# Stepwise substitutions in a minibinder against a DUF3343 protein

The target was a DUF3343 domain-containing protein from Eubacteriales Family XIII. Incertae Sedis, possibly a single domain of it.

Target sequence: MEYIVTFHTHFDALQYERFLKKEGIKGKLQPVPRALSSSCGTCVKFAAKEPAEENPKFVDHEFEKLFAVGDDGYVFLADGDADGL

Starting binder: DDGDEDPARLRAWAERMYKDLVREVLRAAREGEDIEEAKRKIRDMKDDFIELLRIVFENNAKDKRARREYVRRKEEKAEDFVDRVIRRLERRRR

Predicted structure:
């Protein structure tokens, strides 16, 4: 499944891409798609077979929001600012 | 959907990243008690900005020659800004 993670700062985005690289996962740094935000923030797009929102390694980072890329657009999965993530 | 490679969106993104760099550099300069550590952090912030700028434009720009010129100008702007901040910090050491 393909995922998009958004970030509050470009430093957090760069650190997440570096984490993915260490895991052998190709992450694509890009501007956040217009469909997800009118702001010009930074996101990382990557693919994983497991549910990313259920694996701590993908969500124990500083991030804003996690989305899955679905057939009809983006599906919100997790908020990086919320307690209990 | 070709929205991600819109030249105007890439440039707006780069302007936001530069504004974020300026804010973070000035905060580090203001809050740092050890001048040499503050200078190192600020240079690292600049290096990260340049790396991110290059990666995103390489991933998303179709006209790579025109965009490399824009990227080079933005890199120079960041280097000039950081140099000015570092010189200010060095004067504070007196």
């Amino acid at each position: 499944m393909e995922y998009i993670v958004t970030f509050h700062t470009h430093f957090d985005a760069l650190q997440y891409e570096r984490f993915l690289k260490k895991e052998g996962i190709k992450g694509k740094l890009q501007p956040v798609p217009r469909a997800l935000s009118s702001s010009c923030g930074t996101c990382v797009k990557f693919a994983a077979k497991e549910p990313a929102e259920e694996n701590p390694k993908f969500v124990d980072h500083e991030f804003e929001k996690l989305f899955a890329v679905g057939d009809d657009g983006y599906v919100f999965l997790a908020d990086g600012d919320a307690d209990g993530l | 959907d070709d929205g991600d490679e819109d030249p105007a969106r890439l440039r707006a993104w780069a302007e936001r990243m530069y504004k974020d760099l300026v804010r973070e550099v000035l905060r580090a300069a203001r809050e740092g008690e050890d001048i040499e550590e503050a200078k190192r952090k600020i240079r690292d912030m600049k290096d990260d900005f340049i790396e991110l700028l290059r990666i995103v434009f390489e991933n998303n720009a179709k006209d790579k020659r025109a965009r490399r010129e824009y990227v080079r100008r933005k890199e120079e702007k960041a280097e000039d800004f950081v140099d000015r901040v570092i010189r200010r910090l060095e004067r504070r050491r007196r």

Every structure and every change in binding described here was computed rather than measured.

## Step 1: R9Y+N60D

The R9Y+N60D variant was predicted to bind about as well as the incumbent, the best design so far, which was still the starting binder. On the binder's first helix, R9 had hydrogen-bonded to the backbone of target V32 while lying against the similarly charged R34. Tyrosine kept that bond, removed the charge pairing and packed against target P31, R34 and C40. On the second helix, D60 gave up the asparagine's faint touch on target K28 through P31, and binder V56 lost target Q30. Gains and losses may have cancelled, and neither substitution was kept.

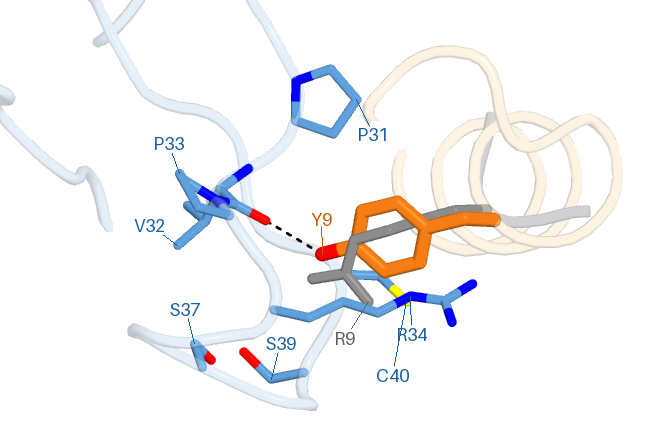
R9Y near target P31, V32, R34 and C40, with the old side chain in gray, the new one in orange and target residues in blue. These views use one predicted model apiece and draw its polar contacts as dashes; the text goes by what most predictions agree on, which may be fewer bonds.

## Step 2: R16S+I55K

When R16S+I55K was introduced, predicted binding improved. In the first helix, serine replaced the arginine's hydrogen bond to target S39 with one to the backbone of C40, and stayed against C40 as binder W13 lost touch with it. In the second helix, K55 retained the isoleucine's packing on target L29 and added a salt bridge to target E17. Lysine plausibly suited this spot because its hydrocarbon stem can cover a leucine while its charged tip reaches an acid. The pair entered the incumbent, their separate contributions unknown.

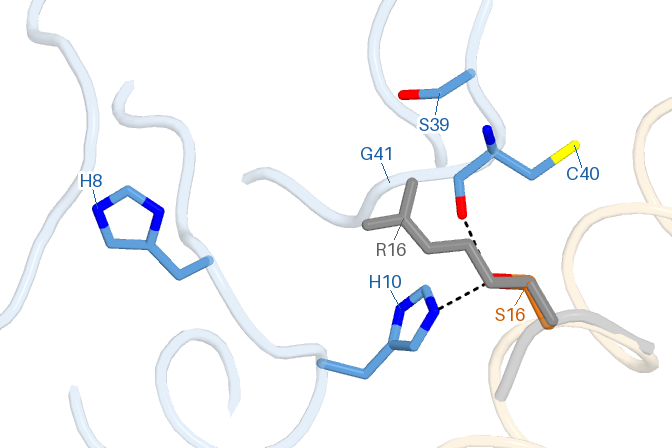
R16S beside target H10, S39 and C40.

## Step 3: L21F

Next came L21F, and predicted affinity rose. The leucine, in the first helix, had made no lasting contact with the target, whereas phenylalanine packed against target F11. The larger ring probably bridged a gap and buried more nonpolar surface. F21 was carried forward.

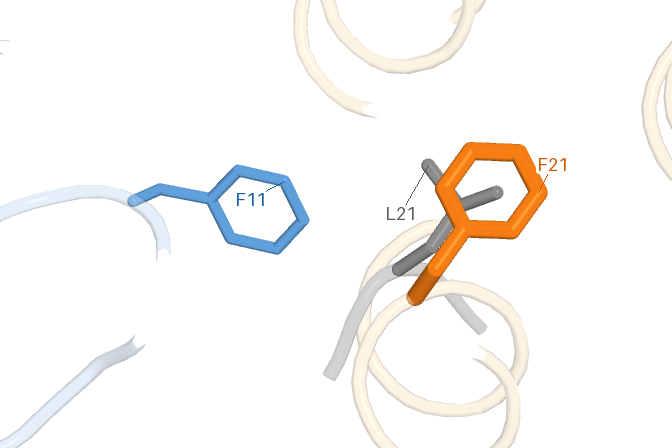
L21F with target F11.

## Step 4: D20G

The D20G variant was assessed, and its predicted binding was weaker than the incumbent's. D20, in the first helix, had packed against target H10 and hydrogen-bonded to it. Glycine did neither, and binder R9 also slipped off target P33. Besides leaving no side chain facing the histidine, glycine tends to destabilize helices, which may have added to the cost. The substitution was dropped.

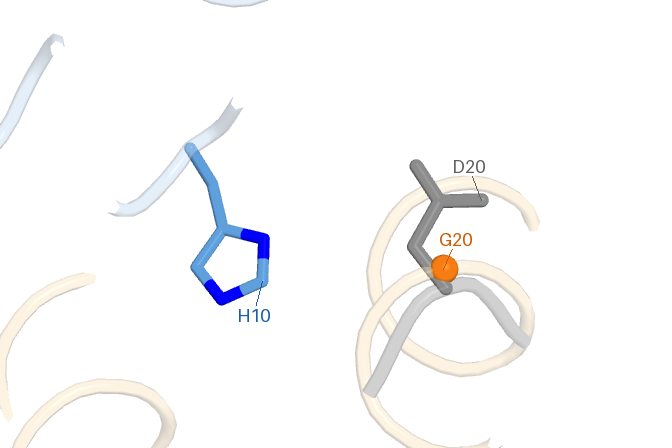
D20G with target H10.

## Step 5: R9H+E51M+N59T

With R9H+E51M+N59T, the prediction was impaired binding. H9 rested on target R34 but lost the arginine's hold on P33 and its bond to the V32 backbone. In the second helix, M51 still covered target L14 and removed a negative charge near target E17, but sacrificed the salt bridge to R18. Farther along, N59 had packed on target K28 and bonded to the L29 backbone, and threonine only grazed those residues. Binder K55 also stopped packing against target E17. Each substitution removed a polar link, so none could be singled out, and the incumbent stood.

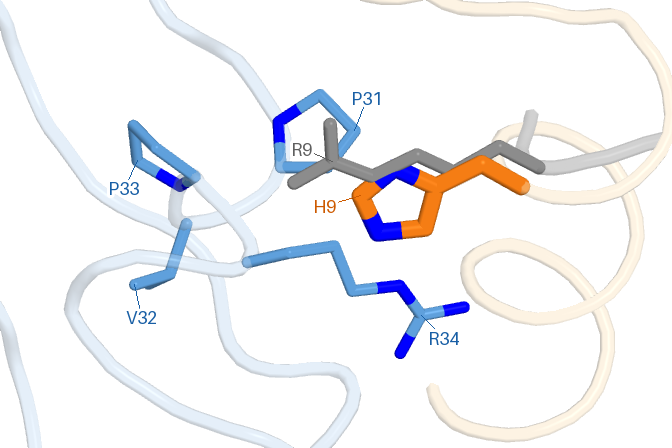
R9H near target V32, P33 and R34.

## Step 6: D20E+F21K+N60D

For D20E+F21K+N60D, predicted affinity fell sharply. The variant could not be placed reliably on the target, so its contacts were unknown. In the incumbent, D20 engaged target H10, F21 lay against target F11, and N60 now hydrogen-bonded to the backbone of target L29. Lysine would put a charge against an aromatic ring, glutamate might overreach the histidine, and aspartate lacks asparagine's hydrogen-bond donor. Any of these could have contributed, although N60D had been tolerated in step 1, when that position was only loosely engaged. All were discarded.

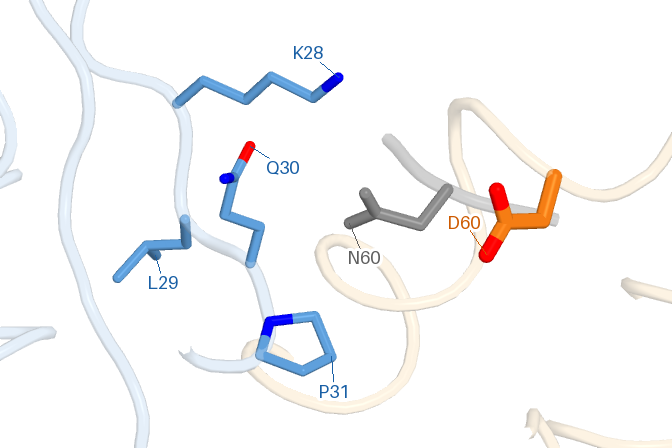
N60D near target K28, L29, Q30 and P31, with the variant laid onto the earlier design's pose.

## Step 7: M17L+D20S+K64G

The M17L+D20S+K64G variant was predicted to bind more strongly than the incumbent. In the first helix, M17 had packed on target H10 alone, while leucine reached both H10 and F11. S20 only brushed those residues and lost the aspartate's hydrogen bond to H10, but binder S16 formed one instead. Binder R9 left target P33, and loop position 64 had no steady contact before or after.

Broader nonpolar packing and the handover of the hydrogen bond offered a plausible explanation, though no substitution was tested alone. Unlike the glycine of step 4, this replacement of D20 came with another partner for target H10. The variant became the incumbent.

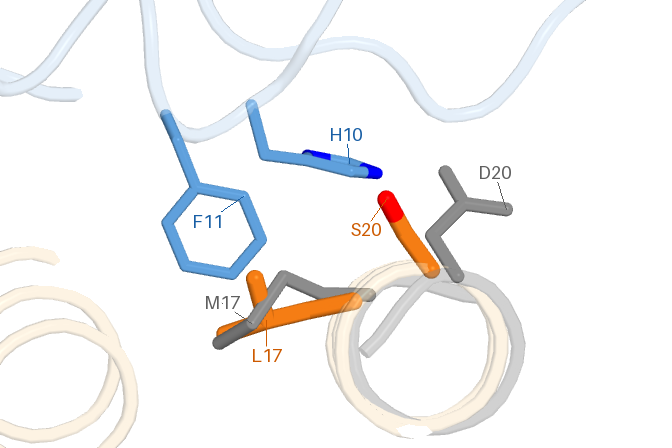
M17L+D20S beside target H10 and F11.

## Step 8: L52I+N60F+D63E

Introducing L52I+N60F+D63E weakened predicted binding. L52, in the second helix, had packed between target H10 and L29. Isoleucine kept H10 but traded L29 for F11 and L14. F60 lay against target Q30 and P31, giving up the asparagine's bond to the L29 backbone, while loop position 63 stayed out of contact. Binder L10 also lost target P31, and binder L17 lost target F11. The new packing apparently failed to repay these losses, and the variant was set aside.

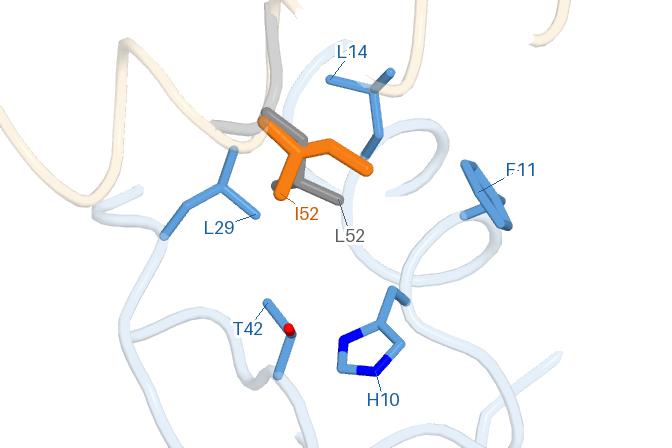
L52I among target H10, F11, L14 and L29.

## Step 9: R27K

R27K followed, and predicted affinity was essentially maintained. Neither side chain at this first-helix position held a contact with the target. Exchanging one long, positive residue for another probably changed little that the target could sense, and R27 stayed.

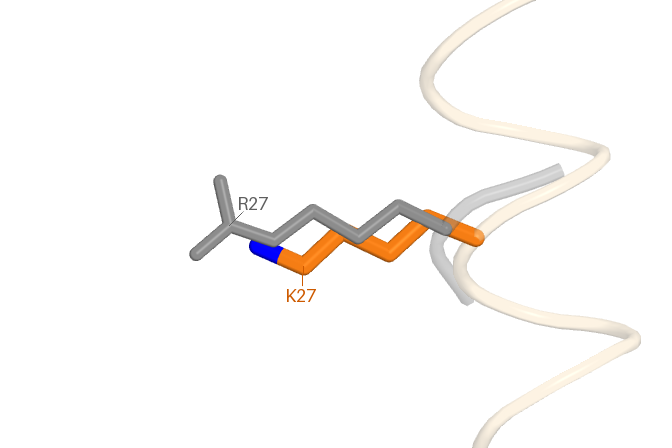
R27K, with no target residue close enough to be drawn.

## Step 10: L52I+D63E

The L52I+D63E variant had far weaker predicted binding than the incumbent. I52 touched target H10 and L14 but again missed L29, and binder L17 again lost target F11. E63 made no steady contact. These losses recurred without N60F, which pointed toward position 52, but the contacts did not explain why the decline was larger than in step 8. Neither substitution was kept.

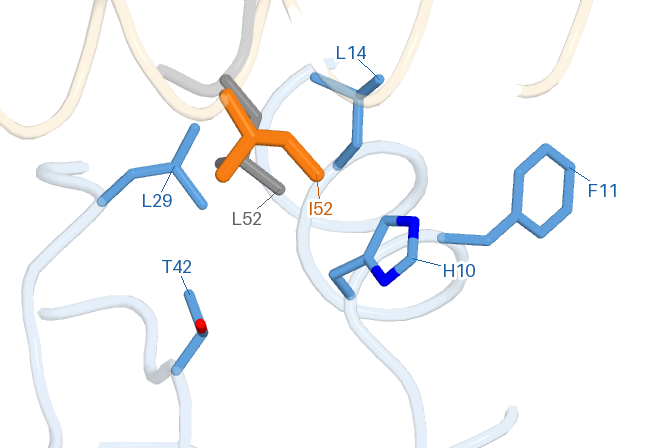
L52I with target H10, F11, L14 and L29.

## Step 11: D2Y+W13V+E51Q

When D2Y+W13V+E51Q was introduced, the predicted result was a large impairment. No trustworthy arrangement of the complex emerged, leaving only the former contacts to reason from. D2, in the N-terminal loop, had merely skimmed target K28 and K45. W13, in the first helix, had packed against target P31 and hydrogen-bonded to T42, and valine has neither its reach nor its ring NH. Glutamine at 51 could not preserve the salt bridge to target R18. Losing the tryptophan was a reasonable suspect, but its effect was not isolated. The incumbent remained.

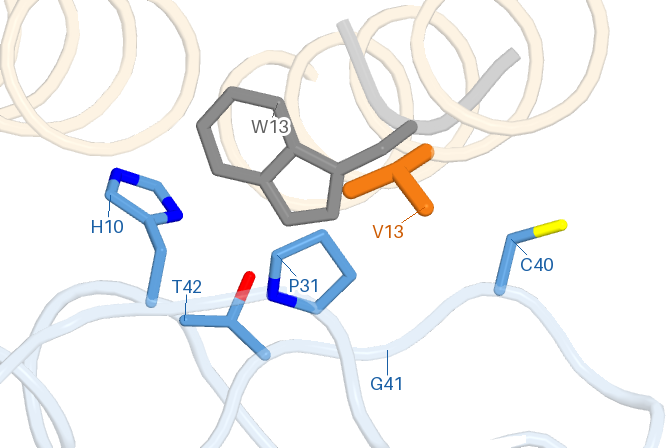
W13V near target P31, C40 and T42.

## Step 12: L52I

With L52I alone, predicted affinity worsened. Isoleucine once more contacted target H10 and L14 instead of H10 and L29. Binder L17 lost target F11, and binder S16 lost its bond to target H10. This showed that the substitution was unfavorable by itself. Isoleucine matches leucine in size but branches closer to the backbone, which probably put its bulk in the wrong place and disturbed neighboring contacts. L52 was retained.

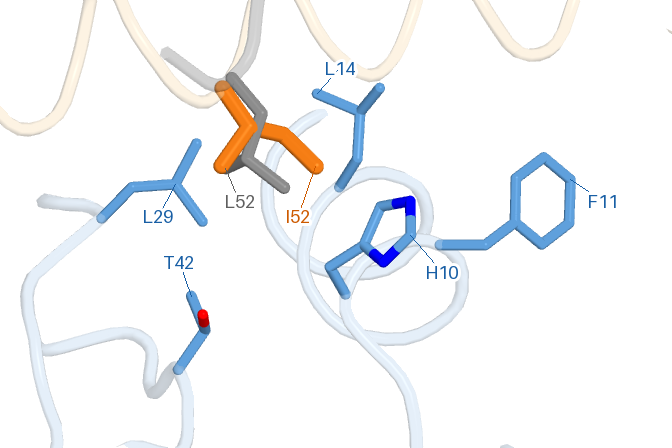
L52I beside target H10, F11, L14 and L29.

## Step 13: L52Q

The L52Q variant was predicted to bind much more weakly than the incumbent. Glutamine packed against target H10 and hydrogen-bonded to its backbone, but abandoned L29. Binder L17 and D48 both lost target F11. The new bond was probably poor compensation for placing a polar amide in a largely nonpolar site. Together with the isoleucine results, this suggested that both leucine's shape and its hydrophobicity mattered, and L52 stayed.

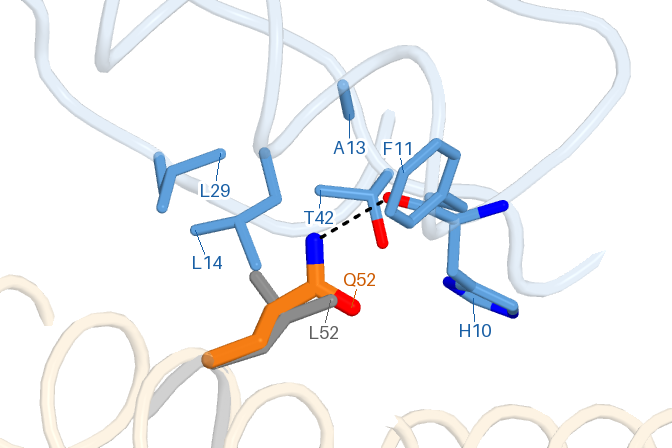
L52Q among target H10, F11, L14 and L29.

## Step 14: D48N+N59D

Introducing D48N+N59D, both in the second helix, reduced predicted binding. N48 kept the aspartate's packing on target F11 and L14, but the salt bridge to R18 became a hydrogen bond from a neutral side chain. D59 still lay against target K28 but lost the bond to the L29 backbone, probably because aspartate cannot donate as the amide could. Binder V56 also lost target Q30. Both substitutions preserved shape while changing polar chemistry, and either could have been costly. Neither was adopted.

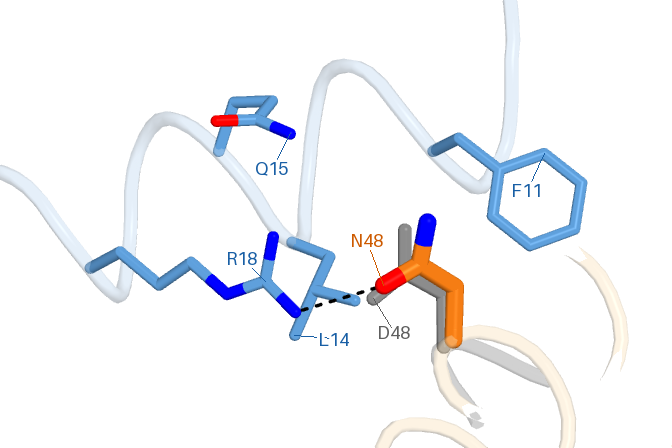
D48N near target F11, L14 and R18.

## Step 15: D63E+E69R

For D63E+E69R, predicted affinity held about level. Position 63, in a loop, and position 69, in the third helix, had no steady target contact in either form, which may be why even a charge reversal made little difference. The result also supported L52I as the main liability in step 10. The incumbent was unchanged.

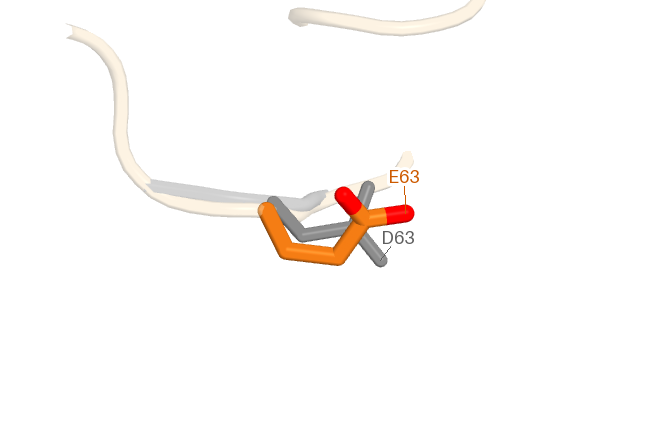
D63E, with no target residue within drawing range.

## Step 16: E5R

The E5R variant had predicted binding on par with the incumbent's. This N-terminal loop position formed no lasting contact as either glutamate or arginine, so its charge seemed to matter little. E5 was kept.

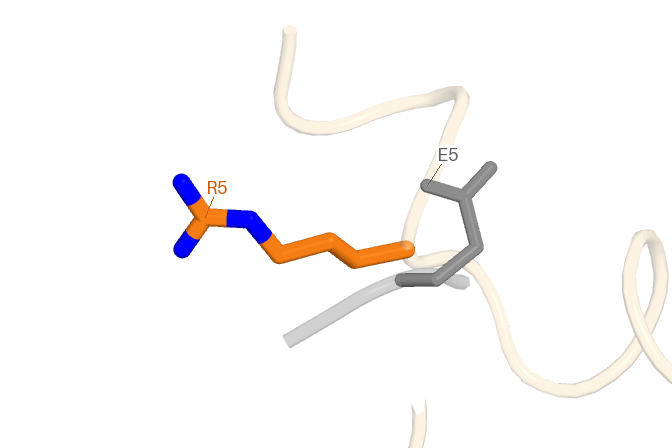
E5R, with no target residue near enough to appear.

## Step 17: K39L

When K39L was introduced, the prediction was no appreciable change in binding. Although it belonged to the second helix, which supplied much of the interface, position 39 engaged the target as neither lysine nor leucine. The added hydrophobicity apparently found no partner there, and the substitution was not taken up.

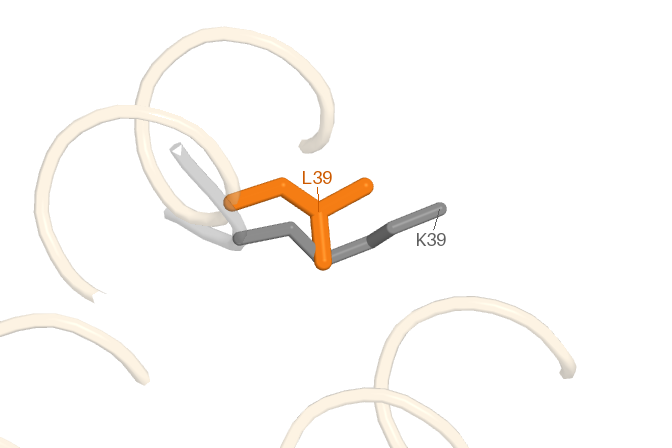
K39L, with no target residue close enough to be shown.

## The resulting design

The best design overall was the incumbent from step 7, carrying R16S+M17L+D20S+L21F+I55K+K64G. It was predicted to bind far better than the starting binder, with a confidently modelled interface.

Final binder: DDGDEDPARLRAWAESLYKSFVREVLRAAREGEDIEEAKRKIRDMKDDFIELLRKVFENNAKDGRARREYVRRKEEKAEDFVDRVIRRLERRRR

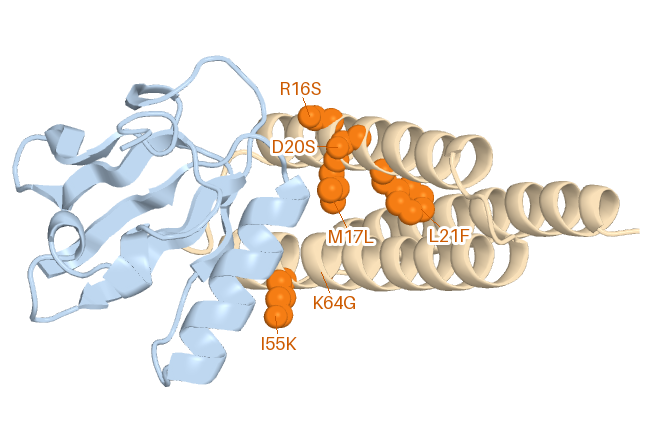
The whole final complex, with the target in pale blue, the binder in pale orange and the side chains that differ from the start as orange spheres.

## What the predictions favored against this target

The predictions favored well-fitted nonpolar packing around target H10, F11, L14 and L29, supplied by the binder's first two helices. The clearest requirement was leucine at binder position 52, spanning target H10 and L29. Binder L17 covered target H10 and F11, with the small, polar S16 bonding to H10. An aromatic residue at binder position 21 helped when introduced alone, although its contact with target F11 was not among the steady ones in the final model.

Toward target P31, the favored design used binder L10, V56 and W13, whose large ring also bonded to target T42. Hydrogen-bond donors suited the nearby backbone: binder N59 and N60 engaged target L29, and binder R9 engaged target V32, where tyrosine also made the bond. Complementary charges flanked the nonpolar patch, with acidic binder D48 and E51 facing target R18, and binder K55 pairing with target E17 while covering L29. Support for these choices came from modelled contacts and combined substitutions, so their individual importance was less certain.

The predictions argued against isoleucine or glutamine at binder position 52 and glycine at 20. They also disfavored combinations that shrank binder W13, put a charge at 21, or removed both a salt bridge to target R18 and the bond from binder N59. Substitutions at binder positions 5, 27, 39, 63 and 69, which had no steady target contact, offered no predicted gain.